Scientist: The target is a PDZ domain-containing protein from Rodentolepis nana, or possibly one domain of it: MSRGSGNPLGSESTTPTASKQRLHRSASREDRKPSWKGWIRLVKPDPGDSFGIGLSKGLSSRGIYVSAIRPGSVADTSGLLQIYDRILKVNELSTRGRTCREVVAMIRRSSPVLDLFVHRRR

The starting design is a minibinder of 94 residues: SIEEKAKGMSPEEAAKAALQLVEEHFKRRELPANPGNYDKKKIREDLKFVEDAIIILSVVKDKLKELSDDEKERVAIHYNAMKNRRDEYKELLQ

In silico complex, binder last:
């Protein structure tokens, strides 16, 4: 996704996609924290549909969390997203300091592909 | 009524009831794609359901010292979600 033009070596056509997953530096330290972080990808077959993700803030109005997943939606049928997941990034953009309304707008503009960087506890 | 039921519940009972109410609401797939076309009677019924959930979650929120950190976070997530949905439904009824 990122940096299609940013591969100066030219010989690793599949590397740019995998590089986001190699940025799991927090994952290399996850033995110290009982949690998981990772990228997930949702693909919408119809641009008029929603991904089916409900969002809210957490304790002390902090963080953007999945509060609901609509049955039958892309988010539901994918099996990749869970209620209580914290959304750290939408595509390449951080959710830090953003309202739920802003993040919903970021997700709605993500058509047909949505990449989410998710922090999941346990 | 929900207020009376919530007052008689332990924190764990109230949290479980609140989560059930929230889950039942989402199973109904309630948000209209076009708010102007949605039946206002249905919206009012859903709003009552959401307001009841807020009351239960408010009781649990006030007793957070008896919940684990994870449970506190989950209650907060649902509480904030229900408040957002209440506000949306009130806008739809304008």
């Amino acid at each position: 996704m990122s940096r299609g033009s940013g591969n100066p070596l030219g010989s690793e056509s599949t590397t740019p996609t995998a590089s986001k997953q190699r940025l799991h530096r927090s994952a290399s330290r996850e033995d110290r924290k009982p949690s998981w972080k990772g990228w997930i990808r949702l693909v919408k077959p119809d641009p008029g549909d929603s991904f089916g993700i409900g969002l809210s803030k957490g304790l002390s109005s902090r963080g953007i969390y999945v509060s609901a997943i609509r049955p039958g939606s892309v988010a539901d049928t994918s099996g990749l997203l869970q209620i209580y997941d914290r959304i750290l990034k939408v595509n390449e953009l951080s959710t830090r300091g953003r309202t739920c309304r802003e993040v919903v707008a970021m997700i709605r503009r993500s058509s047909p592909v949505l990449d989410l960087f998710v922090h999941r506890r346990r | 009524s929900i207020e009376e039921k919530a007052k008689g519940m332990s924190p764990e009972e109230a949290a479980k009831a609140a989560l059930q109410l929230v889950e039942e609401h989402f199973k109904r797939r309630e948000l209209p794609a076009n708010p102007g076309n949605y039946d206002k009677k249905k919206i009012r019924e859903d709003l009552k359901f959401v307001e009841d959930a807020i009351i239960i979650l408010s009781v649990v929120k006030d007793k957070l010292k008896e919940l684990s950190d994870d449970e506190k976070e989950r209650v907060a997530i649902h509480y904030n979600a229900m408040k957002n949905r209440r506000d949306e439904y009130k806008e739809l009824l304008q």

Where do they meet?

Colleague: Mostly along target strands carrying Ser56 to Leu59, Tyr65 to Ser67, and Tyr84, bordered by loops with Arg70, Pro71 and Ile83. Every structure and outcome discussed here is computed, with nothing measured.

The binder's fourth helix supplies most of the starting interface. Its Glu73 hydrogen-bonds to the target backbone at Leu59, and its Asn80 does so at Lys57 and Gly58. Binder Ile77 rests against target Tyr65, Ser67 and Tyr84, and binder Arg74 and His78 also meet Tyr84. Binder Asp70 forms a salt bridge with target Arg122, while Phe26, from the second helix, touches target Ala68.

Scientist: What does p.Glu30Trp, in a binder loop, do?

Colleague: The variant ranks higher and becomes the working design. Glu30 has no lasting partner, whereas tryptophan lies against target Ala68, Ile69 and Arg70. Its broad ring probably helps by covering surface that glutamate leaves unused.

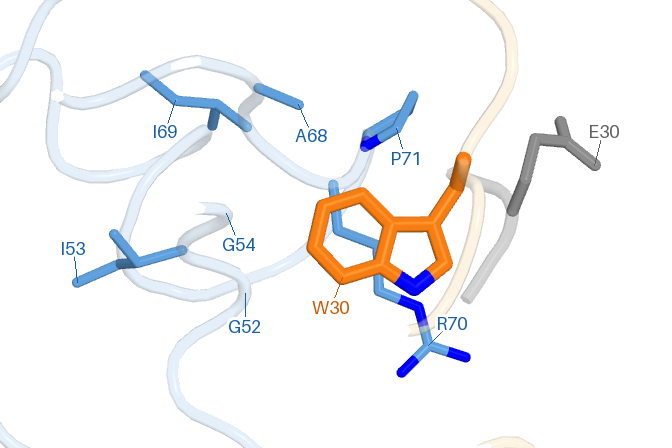
The p.Glu30Trp swap near target Ala68, Ile69 and Arg70, with the old binder overlaid on the new pose, the old side chain gray, the new one orange and target residues blue. Throughout, dashed lines are the polar contacts of just the one model drawn; only those that persist from model to model count as bonds in the text.

Scientist: And p.Glu23Lys, p.Lys27Val, p.Asp70Lys and p.Asn80Leu together?

Colleague: That variant is expected to be a weaker binder. Leucine still touches target Lys57 and Gly58, but cannot make asparagine's hydrogen bonds to their backbone. Binder position 23 also loses its bond to target Tyr84, and position 27 stays out of contact. Lys70 gains a bond to the backbone of target Arg122. The losses may outweigh that gain, though no swap is isolated.

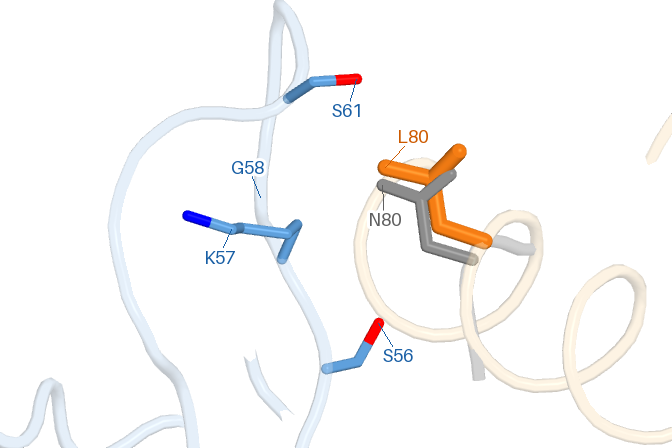
The p.Asn80Leu swap beside target Ser56, Lys57, Gly58 and Ser61.

Scientist: How about p.Trp30Glu, p.Arg74Glu, p.Asn80Val and p.Asn84Arg?

Colleague: It ranks far lower. The binder sits differently, with Glu30 now against target Gly58, Leu59 and Tyr84, and Val80 over at target Pro71. Binder position 74 leaves target Tyr84, and the new Arg84 finds no stable partner. Removing both the tryptophan ring and the asparagine's bonds plausibly undoes the original arrangement.

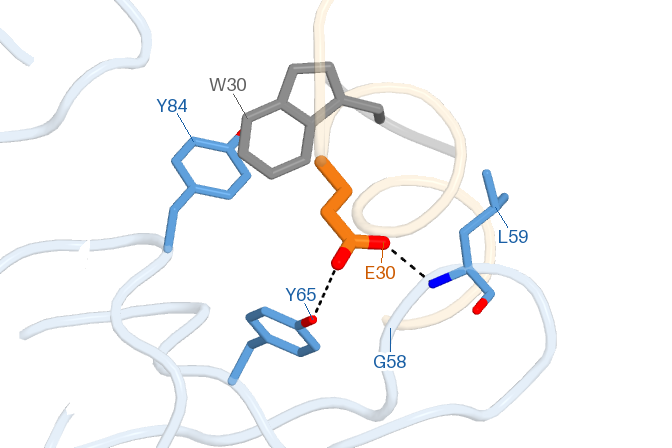
The p.Trp30Glu swap with target Gly58, Leu59, Tyr65 and Tyr84, the old binder overlaid on the new pose.

Scientist: What happens with p.Arg28Lys in the loop?

Colleague: The ranking is essentially unchanged, and the working design keeps arginine. Neither residue holds on to the target, and both are positive, so the interface probably sees little difference.

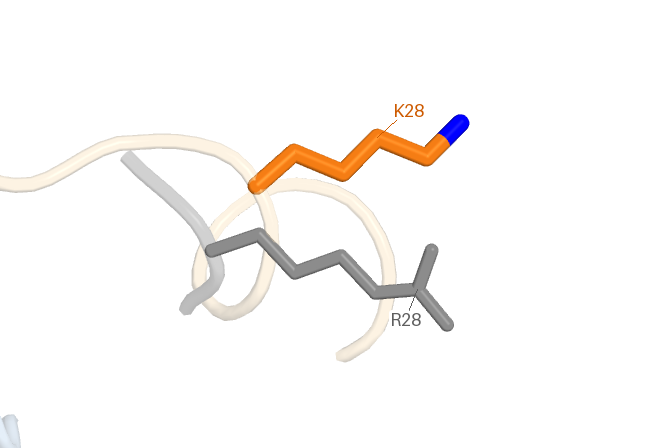
The p.Arg28Lys swap, with no target residue near enough to draw.

Scientist: What about p.Asn80Met on its own?

Colleague: The modelled interface deteriorates. Methionine only grazes the target around Ser56 to Gly58, without the hydrogen bonds to Lys57 and Gly58. Binder Ala76 also loses touch with Gly58, although Ala81 gains a backbone bond to target Ser56. This single swap suggests that the target's exposed backbone is better served by a polar amide than by a longer, greasy chain.

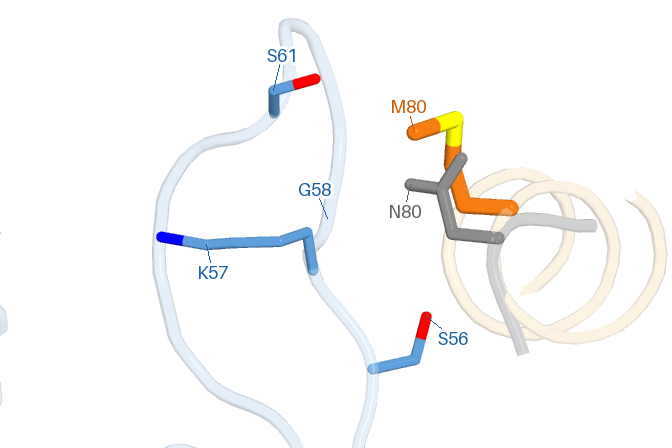
The p.Asn80Met swap next to target Ser56, Lys57, Gly58 and Ser61.

Scientist: Take p.Glu23Pro, p.Leu64Tyr, p.Asp70Pro and p.Ala76Arg. How does that fare?

Colleague: It is inferior by the score. The pose shifts, and neither proline engages the target, so position 23 gives up its bond to target Tyr84. Arg76 meets target Gly58 and Leu59 as alanine does, and Tyr64 merely brushes Leu59. Both prolines fall in helices and may disturb them, but their share is uncertain.

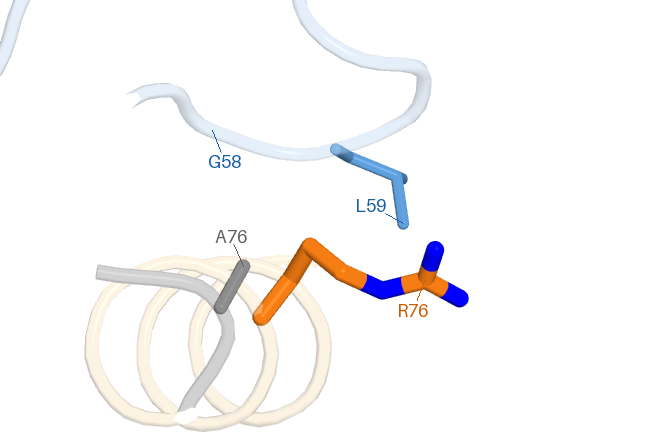
The p.Ala76Arg swap by target Gly58 and Leu59, the old binder overlaid on the new pose.

Scientist: And p.Phe26Lys, in the second helix?

Colleague: The modelled interface improves, making this the working design. Phe26 has no persistent contact once Trp30 is present, while lysine lies against target Ile83. The binder loop also resettles, with the backbones of Trp30 and Leu31 hydrogen-bonding to target Arg70. Trp30 leaves target Ala68 and Ile69, and Glu23 loses its bond to target Tyr84. Lysine may suit this edge because its carbon chain can pack while its charge stays in water.

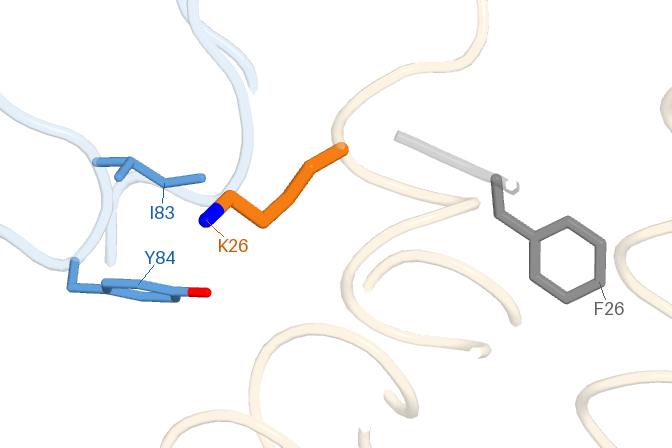
The p.Phe26Lys swap near target Ile83 and Tyr84, the old binder overlaid on the new pose.

Scientist: What comes of p.Gln20Glu, p.Ile43Val, p.Arg44Lys and p.Val50Leu?

Colleague: This variant is superior by the score, and all four swaps join the working design. Position 20 is in the second helix and the others are in the third. None makes lasting contact with the target before or after, so the contacts do not explain the gain.

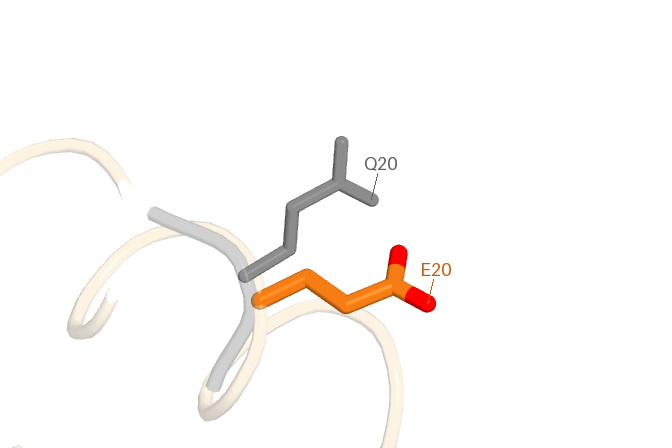
The p.Gln20Glu swap, with no target residue within drawing range.

Scientist: In the fourth helix, what does p.Arg74His do?

Colleague: It is expected to give a much weaker binder. Histidine still rests on target Tyr84, but the pose shifts, and binder Trp30, Leu31 and Pro32 all lose their hold on target Arg70. New contacts, including a bond from binder Glu73 to target Tyr65, apparently do not compensate. Arginine's reach may help position the binder so that helix and loop engage together.

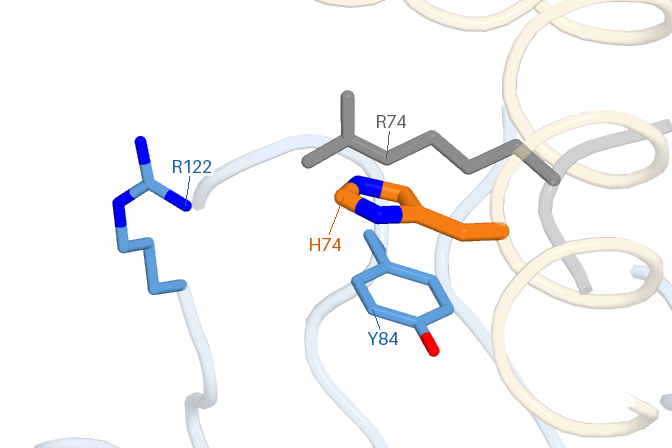
The p.Arg74His swap with target Tyr84 and Arg122.

Scientist: Suppose the swaps are p.Arg29Ile, p.Trp30Gln, p.His78Ser and p.Asn80His.

Colleague: Then the variant ranks far lower. Serine lacks His78's hydrogen bond to target Tyr84 and hardly reaches that ring. His80 keeps the backbone bond to target Gly58 but not to Lys57. In the loop, Ile29 has no partner, Gln30 settles on target Pro71, and the backbone bonds to target Arg70 disappear. Losses in both regions probably contribute.

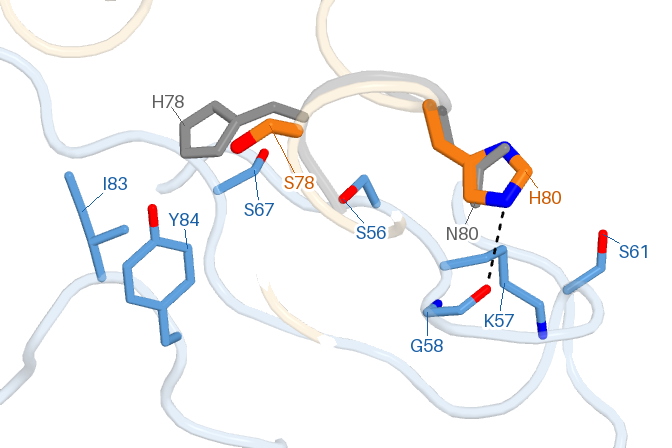
The p.Asn80His and p.His78Ser swaps among target Lys57, Gly58, Ile83 and Tyr84.

Scientist: How does p.Leu31Glu with p.Pro32Glu, p.Lys72Tyr and p.Ile77Tyr compare?

Colleague: It is far inferior by the score. No reliable placement emerges, so its contacts cannot be described. In the working design, Leu31 and Pro32 engage target Arg70, Lys72 skims target Leu59, and Ile77 sits among target Tyr65, Ser67 and Tyr84. Tyrosine could be too bulky for that central spot, but the loop swaps could matter as much.

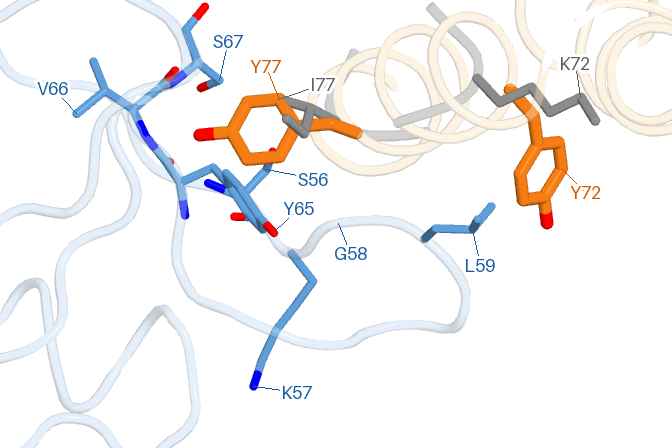
The p.Ile77Tyr and p.Lys72Tyr swaps laid onto the earlier design's pose, near target Ser56, Leu59, Tyr65 and Ser67.

Scientist: And p.Arg29Val, p.Leu31Tyr, p.Asn34Ala and p.Glu73Lys?

Colleague: The modelled interface deteriorates. Glu73 bonds to the backbone of target Leu59 and lies against Leu59 and Tyr65. Lysine gives this up and brings a positive charge near target Arg121, probably causing repulsion. Binder positions 31 and 32 also let go of target Arg70, and position 34 loses a faint touch on Arg108, although Val29 and Trp30 find new packing.

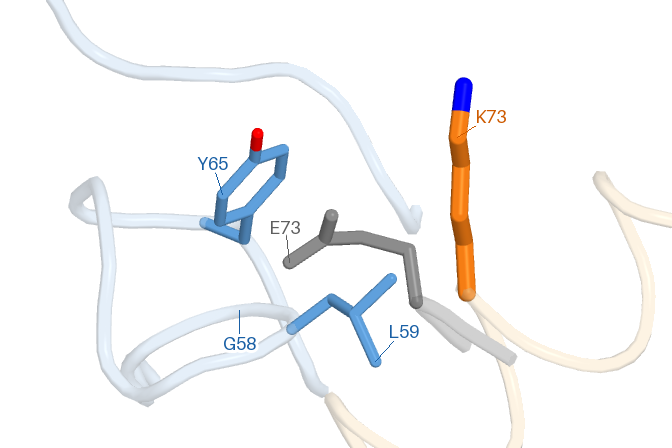
The p.Glu73Lys swap beside target Gly58, Leu59 and Tyr65.

Scientist: What is the effect of p.His78Tyr?

Colleague: The variant ranks lower. Histidine both touches and hydrogen-bonds to target Tyr84, whereas tyrosine turns to Ile83 and bonds to its backbone. The binder shifts, gaining contacts elsewhere but losing the loop's grip on target Arg70. The larger ring seems unable to take histidine's place without moving the rest.

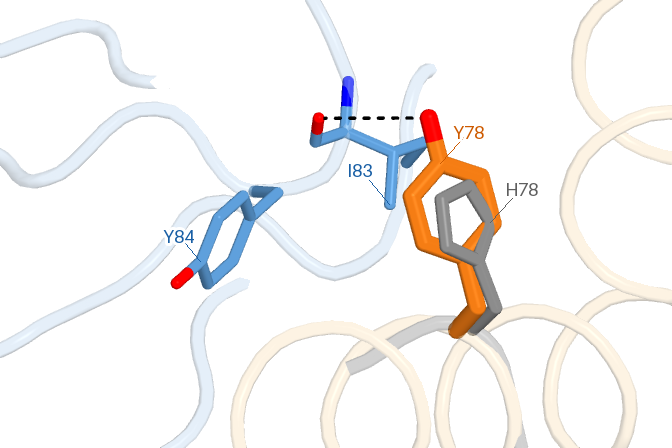
The p.His78Tyr swap by target Ile83 and Tyr84, the old binder overlaid on the new pose.

Scientist: Back in the second helix, what about p.Lys26Val?

Colleague: A much weaker binder is predicted. Valine keeps contact with target Ile83 and adds Ala68, and binder Glu23 regains its bond to target Tyr84. However, Trp30 moves against target Gly52 and Ile53, and the loop's Arg70 contacts vanish. Neither valine nor phenylalanine here comes with those backbone bonds, suggesting that lysine helps through the loop's placement.

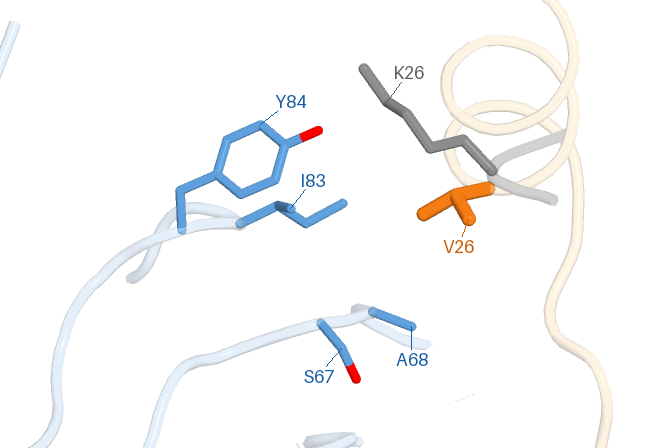
The p.Lys26Val swap with target Ser67, Ala68, Ile83 and Tyr84.

Scientist: How does p.Ala76Leu, on the fourth helix, turn out?

Colleague: By the score, it is inferior. Both side chains lean on target Leu59, and no other contact changes, so the cause is unclear. The extra bulk brings no new partner.

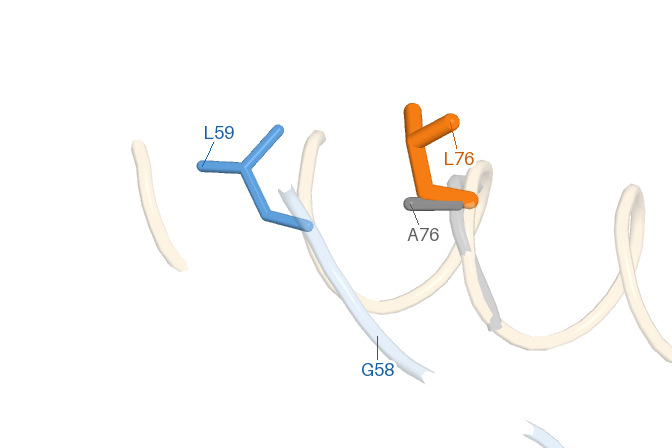
The p.Ala76Leu swap next to target Gly58 and Leu59.

Scientist: And p.Pro32Leu in the loop?

Colleague: That ranks lower. Proline rests against target Arg70, while leucine makes no sustained contact. The backbone bonds from binder Trp30 and Leu31 go too, although Trp30 now lies along target Ile69, Arg70 and Pro71. Proline's rigid ring probably holds the loop in a shape suited to those bonds.

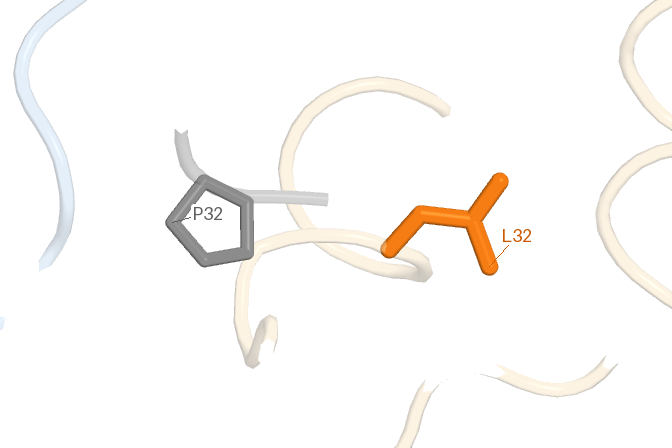
The p.Pro32Leu swap, the old binder overlaid on the new pose, with no target residue near enough to draw.

Scientist: What do p.Lys26Met, p.Arg29Val, p.Glu73Arg and p.Ala81Leu do together?

Colleague: The modelled interface deteriorates sharply. Arg73 still touches target Tyr65, but loses the Leu59 bond and sits near the like charge of target Arg121. Met26 and Val29 make only glancing contacts, and the loop releases target Arg70, while Leu81 settles on Ser67. As with lysine at 73, repulsion is plausible, but the accompanying swaps prevent a firm attribution.

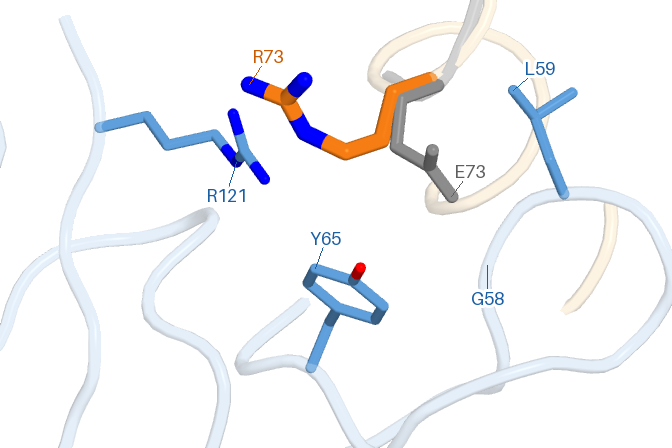
The p.Glu73Arg swap among target Gly58, Leu59, Tyr65 and Arg121.

Scientist: What about p.Leu31Glu, p.Pro32Ser, p.Asp46Phe and p.Asn80Val?

Colleague: This is expected to be a weaker binder. It adopts another pose, in which Glu31 and Ser32 do not engage target Arg70. Val80 only brushes target Tyr84, with the bonds to Lys57 and Gly58 gone. Position 46, in the third helix, has no partner either way. Losing anchors in both loop and helix may account for the move.

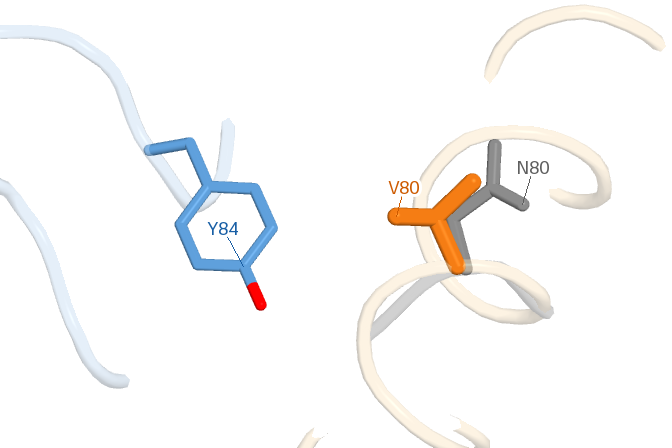
The p.Asn80Val swap near target Tyr84, the old binder overlaid on the new pose.

Scientist: And p.Leu31Tyr, p.Asn34Tyr, p.Glu73Asp and p.Ala81Pro?

Colleague: The variant ranks far lower. Its position on the target is too uncertain to read contacts from. Aspartate may be too short for Glu73's bond to target Leu59, and proline may distort the fourth helix near target Ser56 and Ser67. The tyrosines could also disturb the loop that meets target Arg70.

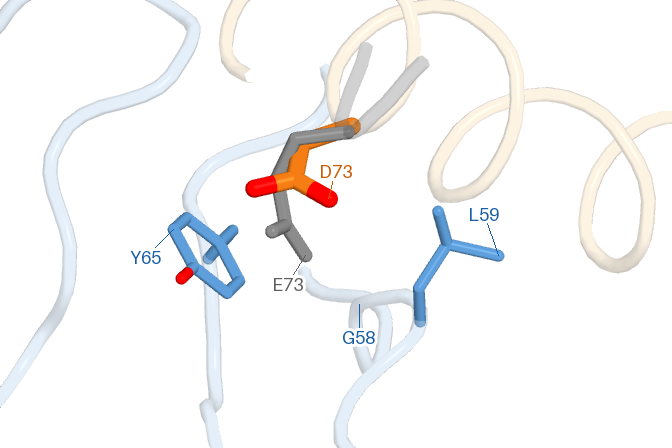
The p.Glu73Asp swap with target Gly58, Leu59 and Tyr65.

Scientist: Which design comes out best overall?

Colleague: The working design carrying p.Gln20Glu, p.Phe26Lys, p.Glu30Trp, p.Ile43Val, p.Arg44Lys and p.Val50Leu. It ranks far higher than the start, and its interface is predicted with confidence. Its sequence is: SIEEKAKGMSPEEAAKAALELVEEHKKRRWLPANPGNYDKKKVKEDLKFLEDAIIILSVVKDKLKELSDDEKERVAIHYNAMKNRRDEYKELLQ

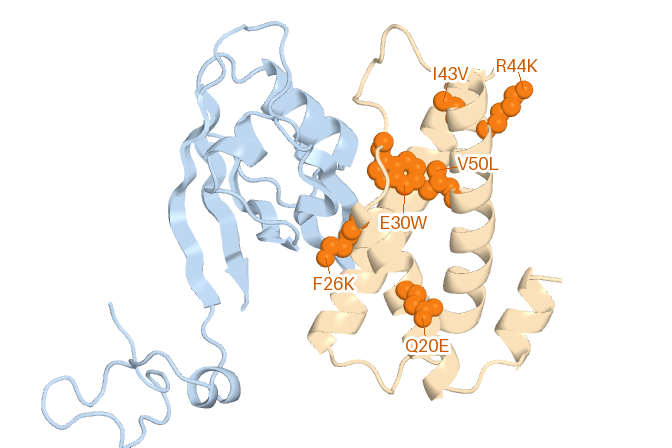
The whole final complex, with the target pale blue, the binder pale orange and side chains that differ from the start as orange spheres.

Scientist: So what does this target want from a binder?

Colleague: The predictions favor a helix along the target's strands, with polar side chains meeting exposed backbone: binder Glu73 at Leu59, and Asn80 at Lys57 and Gly58. Between them, hydrophobic Ile77 covers target Tyr65, Ser67 and Tyr84, and small Ala76 sits by Leu59. Target Tyr84 is best matched by the long Arg74 and the hydrogen-bonding ring of His78, while binder Asp70 pairs with target Arg121.

They also favor a second hold, on target Arg70, through the backbone of binder Trp30 and Leu31 and the ring of Pro32, apparently supported by Lys26 against target Ile83.

Single swaps argue against methionine at 80, valine at 26, histidine at 74, more bulk at 76 or 78, and leucine in place of Pro32. Combined swaps warn, less firmly, against positive charge at 73, tyrosine at 77 and prolines in the helices. In these models, new packing generally fails to repay the loss of the backbone hydrogen bonds at either site.